# Shaping a minibinder against an N-acetylglutamate synthase

The starting design was a 67-residue minibinder set against a GNAT-family N-acetylglutamate synthase from Thermoactinomycetaceae.

Target sequence: MVIVRRAKPEDQGEIERLLREASLDDDGVDKHLEHFFVVEIPPADDETAQMVGAAGMEIYESCALLRSLVVARASWNGEVSWKLMQILLSYAEHLDLEEVYLFANGASPWLQEIGFESVSFDQLPDEIQELPHVDQLKDKGSPLVFRRESCLYH

Starting binder: NRLVSFVFFSGDYVFAVIFNKEDVKNREEALRILRRVRNYLKRDSDMPEEEIEEMLREVAEILEKLL

Modelled complex:
């Protein structure tokens, strides 16, 4: 059993450590910490909770950019990562966001199964295209979008 | 799929639990999961008691359906 919660200020250092260990960009965690989540194993008795994952979002008007998603336990493979992604998309829907973007290396079958689609860089919101670190994102992957399905029954 | 997830939203509070449904073998095991969630929320969260109790009711409902 694991718990997923919003990050607190004291979590910043451990989040950055998990990202570095996964060879992910840890820059700007402090600036976007309010939209970071951590995955923890609840402690037994007097032990401290163990952080085993993290994911973050950058929010721009009606859309978000997923920054990173890391799960530090190999025994959990894709199952926890898949659930964490579903939780992040539920969070975006709760915030009434229309679109969620990410950069991924290749078309992962599980991202497509969730509902992500390929998009061209030129179709991204201007706020994402103009990010100071956008070239690093483009070097690491191609843009994908998840669009919130609106109720269209009229 | 072996994993069950539950997401709780209340104001600014966002909380989720992910567990293996095969761990819910009987009522005793379900109560143990519920106690771990409660202990975590009371010790390690800033969630108000009323919000904690609402979340625990929802988690308990999911656990009951798995029995």
């Amino acid at each position: 059993m694991v718990i997923v919660r919003r990050a607190k200020p004291e979590d910043q250092g451990e989040i950055e450590r998990l990202l570095r260990e996964a060879s992910l960009d840890d820059d700007g965690v402090d600036k976007h910490l309010e939209h970071f989540f951590v995955v923890e194993i609840p402690p037994a008795d007097d032990e401290t909770a163990q952080m085993v994952g993290a994911a973050g979002m950058e929010i721009y008007e009606s859309c978000a950019l997923l920054r990173s998603l890391v799960v530090a336990r190999a025994s959990w493979n894709g199952e926890v990562s898949w659930k964490l992604m579903q939780i992040l998309l539920s969070y975006a829907e709760h915030l009434d966001l229309e679109e969620v973007y990410l950069f991924a290396n290749g078309a992962s079958p599980w991202l497509q199964e969730i509902g992500f689609e390929s998009v061209s860089f030129d179709q991204l919101p201007d706020e994402i295209q103009e990010l100071p670190h956008v070239d690093q994102l483009k070097d690491k992957g191609s843009p994908l979008v998840f669009r919130r399905e609106s109720c269209l029954y009229h | 799929n072996r994993l069950v997830s539950f997401v709780f939203f209340s104001g600014d509070y966002v909380f989720a639990v992910i567990f293996n449904k095969e761990d819910v073998k009987n009522r005793e095991e379900a109560l143990r999961i519920l106690r771990r969630v409660r202990n975590y929320l009371k010790r390690d969260s800033d969630m108000p008691e009323e919000e904690i109790e609402e979340m625990l009711r929802e988690v308990a409902e999911i656990l009951e359906k798995l029995l």

The binder's second strand paired with the target's first, through backbone hydrogen bonds from A16 and I18 to target V4 and V2. Its first strand lay along the target helix spanning E79 to H94, while its first helix faced target M1, I3 and the loop around P42.

All structures and outcomes here are a model's predictions, plausible but untested by experiment. Each step modified the baseline, the best design up to that point.

## 1. F9Y and R36E

Against the baseline, the F9→Y + R36→E variant lost on predicted affinity. Y9 added hydrogen bonds at target S90 and Y91, while E36 gave up arginine's bond to the target P42 backbone. The new polar contacts apparently did not compensate, though either mutation could have been responsible.

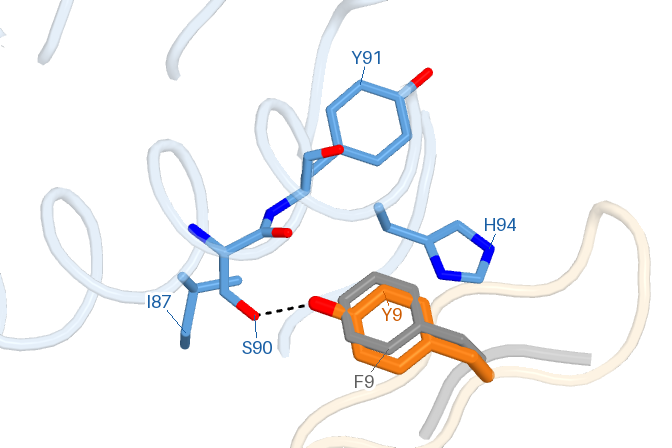
F9→Y beside target S90, Y91 and H94, with the old side chain gray, the new one orange and target residues blue. Dashes in these pictures mark polar contacts in a single prediction; the discussion ignores those that don't recur across predictions.

## 2. I18T and S45N

With I18→T + S45→N, recognition of the target was predicted to deteriorate sharply. I18 had bridged target V2 and V4 on the strand and K83 and I87 on the helix. Threonine kept the strand pairing but reached only V2, probably underfilling a hydrophobic space. Binder S45 had only grazed target K8.

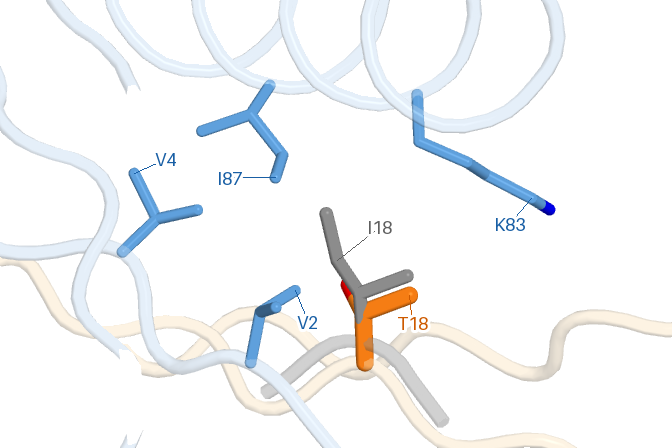
I18→T among target V2, V4, K83 and I87.

## 3. Y40E and S45Q

For Y40→E + S45→Q, computed binding showed a large loss relative to the baseline. From the binder's first helix, Y40 had rested against target I3 and P42 and hydrogen-bonded to target R5 and E40. Glutamate retained the packing without those bonds, suggesting that they mattered. Q45 made no lasting contact.

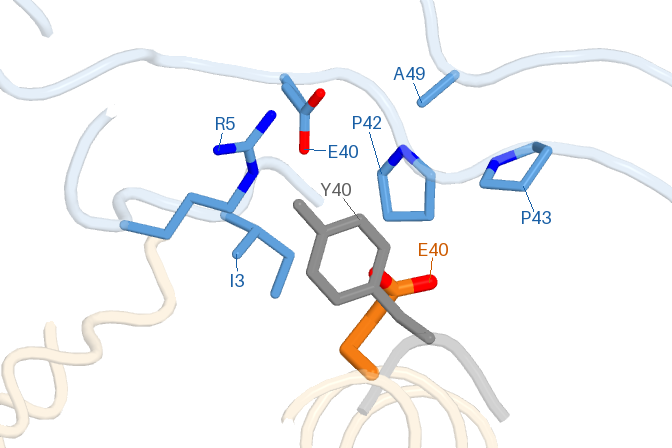
Y40→E near target I3, R5, E40 and P42.

## 4. F9S and V14I

When modeled, F9→S + V14→I appeared to impair binding. I14 met the same target residues as valine: R6, F37 and Y91. The small S9 abandoned the ring's contacts with target S90, Y91 and H94, making it the likelier cause.

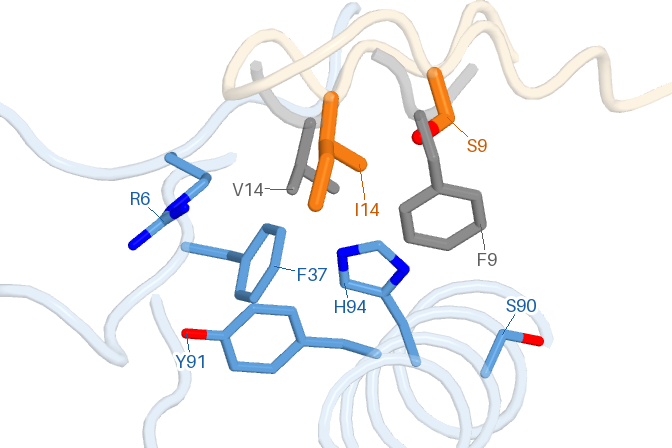
F9→S + V14→I with target R6, F37, S90, Y91 and H94.

## 5. S5P and V7L

According to the prediction, S5→P + V7→L bound far worse than the baseline. P5 leaned on target K83 and L7 still met target I87, so the local contacts explained little. Proline lacks a backbone amide hydrogen and may have disturbed the binder's first strand, where leucine is also less suited than valine.

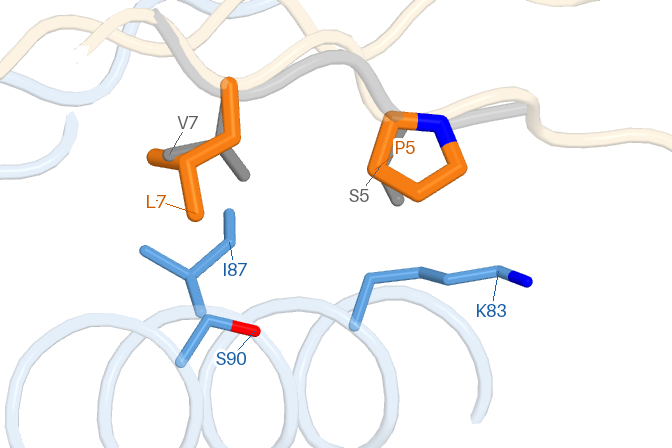
S5→P + V7→L facing target K83, I87 and S90.

## 6. Y40D and D44Q

The Y40→D + D44→Q variant lost heavily to the baseline on modeled affinity. Aspartate surrendered tyrosine's hydrogen bonds and its contact with target P42, and put a negative charge beside target E40. Binder Q44 and R43 both engaged that glutamate, apparently without repaying the cost.

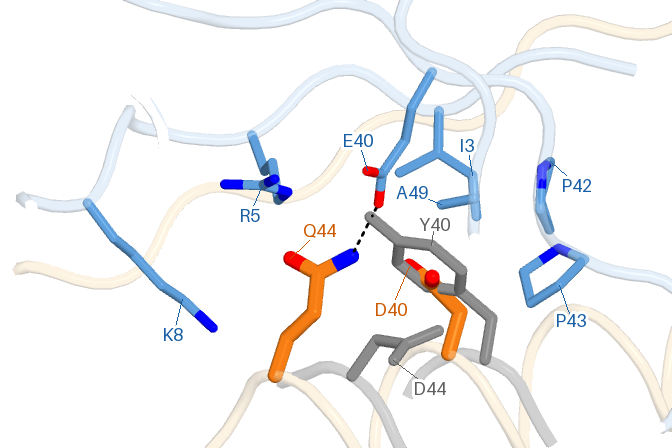
Y40→D + D44→Q near target I3, R5, K8, E40 and P42.

## 7. V14T and N39R

With V14→T + N39→R, recognition was predicted to improve. Threonine, shaped like valine but more polar, stayed against target R6 and F37 while releasing Y91. N39 had lacked a stable partner, whereas the longer arginine hydrogen-bonded to the backbone of target A44. That link to the loop plausibly helped, but neither mutation was tested alone. Both entered the baseline.

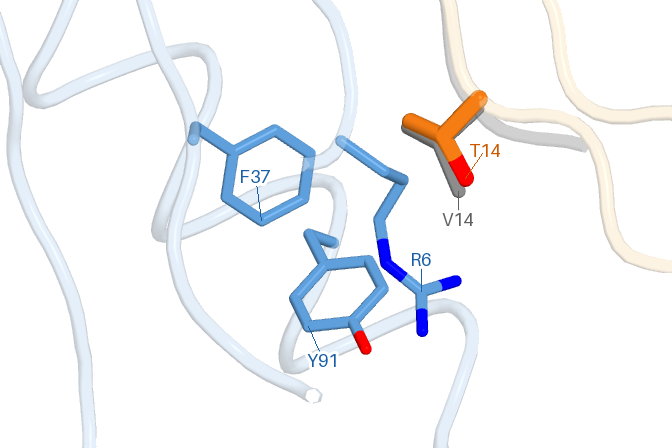
V14→T beside target R6, F37 and Y91.

## 8. F9Y and D12E

For F9→Y + D12→E, the result was a large loss in computed binding. Y9 hydrogen-bonded to target S90 but no longer lay against S90, Y91 and H94. E12 made a backbone hydrogen bond to target R6, which D12 only brushed in this baseline. As in step 1, the added hydroxyl seemed to offer no advantage.

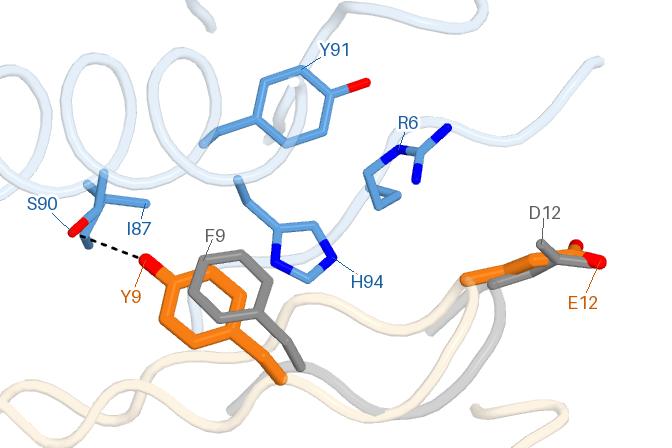
F9→Y + D12→E with target R6, S90, Y91 and H94.

## 9. D44N and D46G

In the model, D44→N + D46→G appeared to enhance binding. Both aspartates had only skimmed target K8. N44 now bonded to it through the binder backbone, as D44 had in the starting design, while G46 had no steady partner. Shedding negative charge near the target's acidic loop, or freeing the binder's own loop with glycine, may have helped. Both mutations were carried forward.

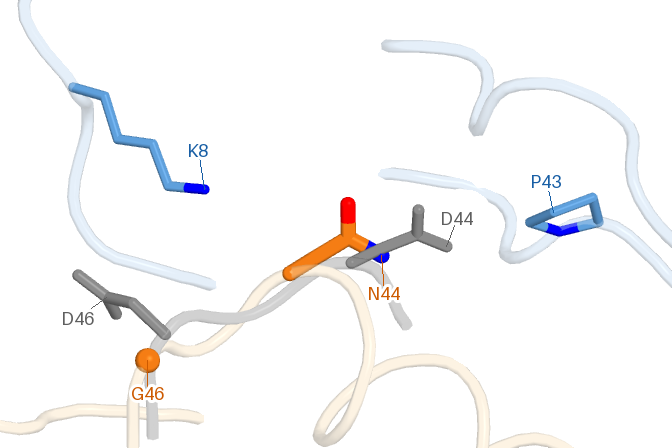
D44→N + D46→G near target K8 and P43.

## 10. S5T and M55F

The S5→T + M55→F variant was predicted to bind much worse than the baseline. T5 loosened serine's contact with target K83, and binder V7 lost target I87. Position 55, in the second helix, stayed off the interface, so any harm from its bulky ring was presumably indirect.

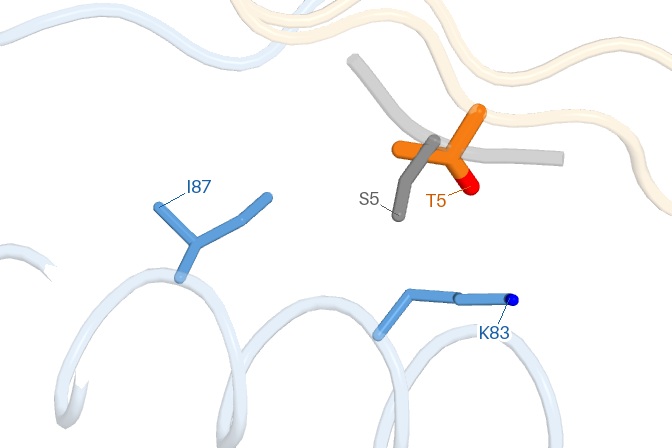
S5→T beside target K83 and I87.

## 11. V7L and R36I

On predicted affinity, V7→L + R36→I fell far behind the baseline. I36 touched target M1 and P42, but its hydrocarbon side chain could not replace arginine's hydrogen bond to the P42 backbone. L7 kept target I87, as in step 5, leaving its share of the loss uncertain.

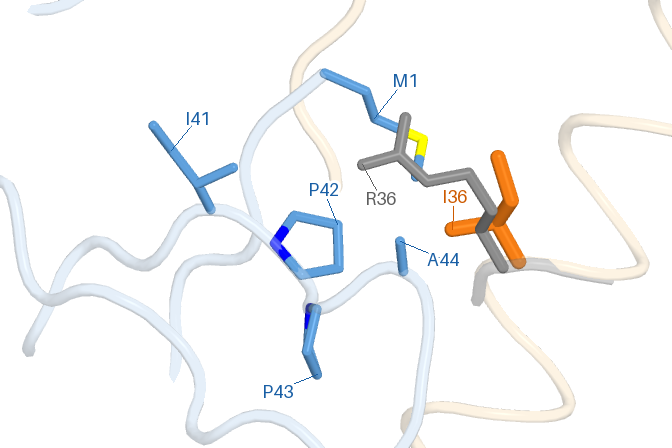
R36→I near target M1 and P42.

## 12. V17A and R39L

After V17→A + R39→L, modeled recognition deteriorated markedly. The shorter alanine no longer reached target M1, and leucine removed the hydrogen bond to target A44. This fitted a useful role for R39, although the lost packing could also have explained it.

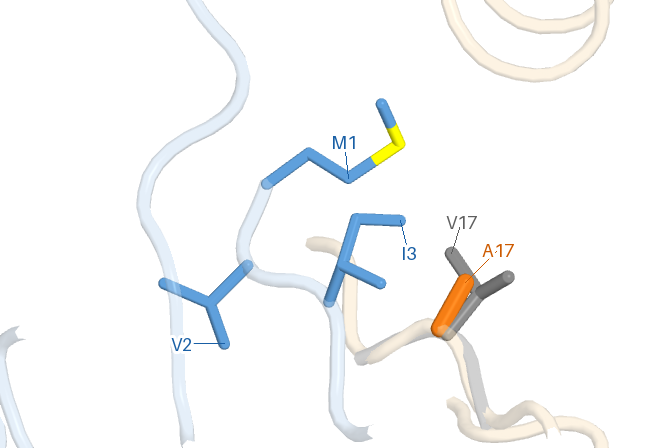
V17→A beside target M1, V2 and I3.

## 13. R2K and R36P

Computed binding for R2→K + R36→P showed a steep loss relative to the baseline. Lysine kept the charge but not the salt bridge to target E79. The bonds from binder positions 36 and 39 to the target loop also disappeared, perhaps in part because proline distorted their helix.

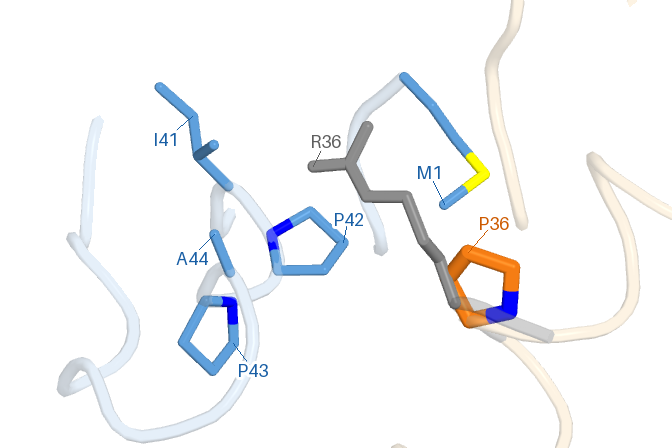
R36→P near target M1, P42 and A44.

## 14. I18D and I33V

When modeled, I18→D + I33→V appeared to impair binding severely. The binder could not be placed reliably, so its new contacts were unknown. I33 had scarcely met target M1; the likelier problem was a charge in the largely nonpolar space that I18 had filled.

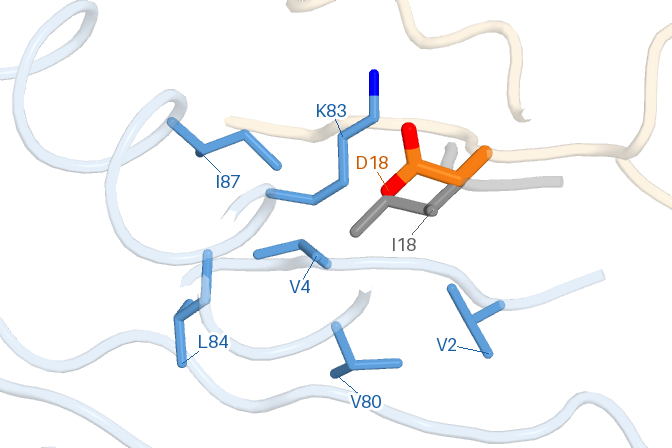
I18→D among target V2, V4, K83 and I87.

## 15. S5Y and V37Y

According to the prediction, S5→Y + V37→Y bound far worse than the baseline. Y5 extended beyond target K83 to Q86 and I87, and Y37 beyond target M1 to I3. However, binder A16 lost its packing against target V4, hinting that the added bulk disturbed the fit between the strands.

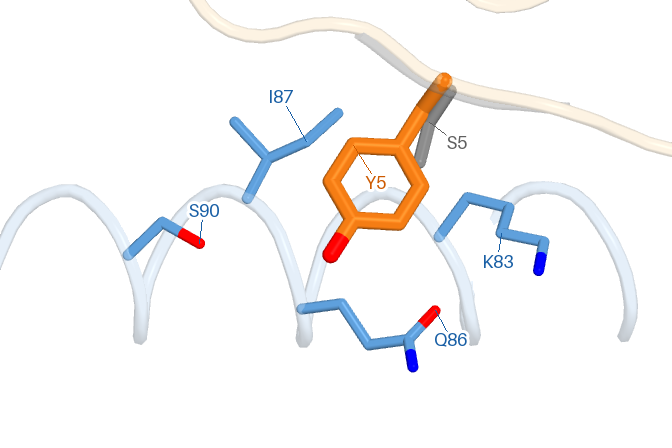
S5→Y facing target K83, Q86, I87 and S90.

## 16. V17T and Y40Q

Against the baseline, V17→T + Y40→Q lost substantially on predicted affinity. T17 traded contact with target M1 for a hydrogen bond to the target V2 backbone. Q40 kept target I3 and P42 but dropped the bonds to target R5 and E40. Since glutamine is neutral, charge repulsion was probably not the whole story at this position.

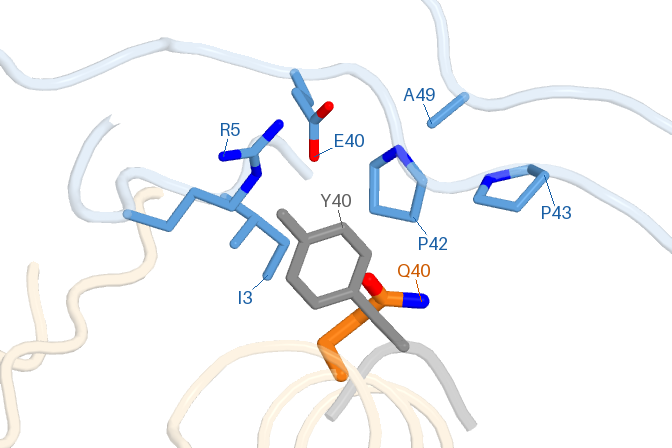
Y40→Q near target I3, R5, E40 and P42.

## The resulting design

The best design came from step 9 and carried V14→T + N39→R + D44→N + D46→G. It was predicted to bind far better than the start, with a confidently modeled interface.

Final binder: NRLVSFVFFSGDYTFAVIFNKEDVKNREEALRILRRVRRYLKRNSGMPEEEIEEMLREVAEILEKLL

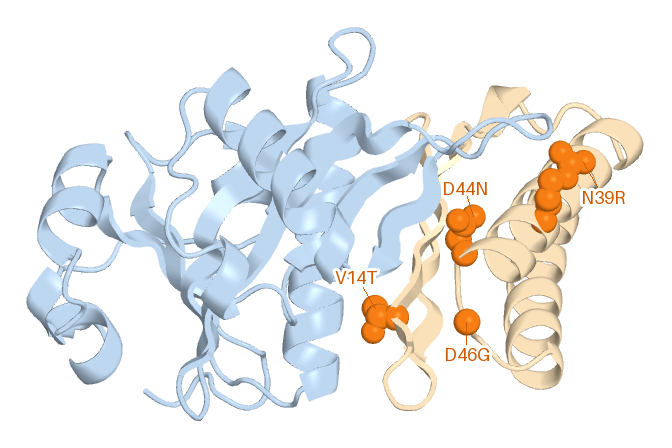
The final complex, with the target pale blue, the binder pale orange and side chains that differ from the start as orange spheres.

## What this target wants

Because mutations came in pairs, preferences at single positions remain inferences. The predictions favored strand pairing through binder A16 and I18, with a branched hydrophobic side chain at 18 filling the space between the target's strand and helix. Around it, they favored phenylalanine at 9, compact valines at 7, 17 and 37, and a small serine at 5.

On the binder's first helix, they favored tyrosine at 40, which both packed and hydrogen-bonded, and arginines at 36 and 39 that reached the target loop's backbone. Threonine at 14 and neutral residues at 44 and 46 accompanied the gains, and binder R2 supplied a salt bridge to target E79.

The predictions argued against polar residues at 18, acids at 40, proline within the interface strand or helix, and extra bulk at 5 and 37 together. Added contacts did not by themselves mean better predicted binding.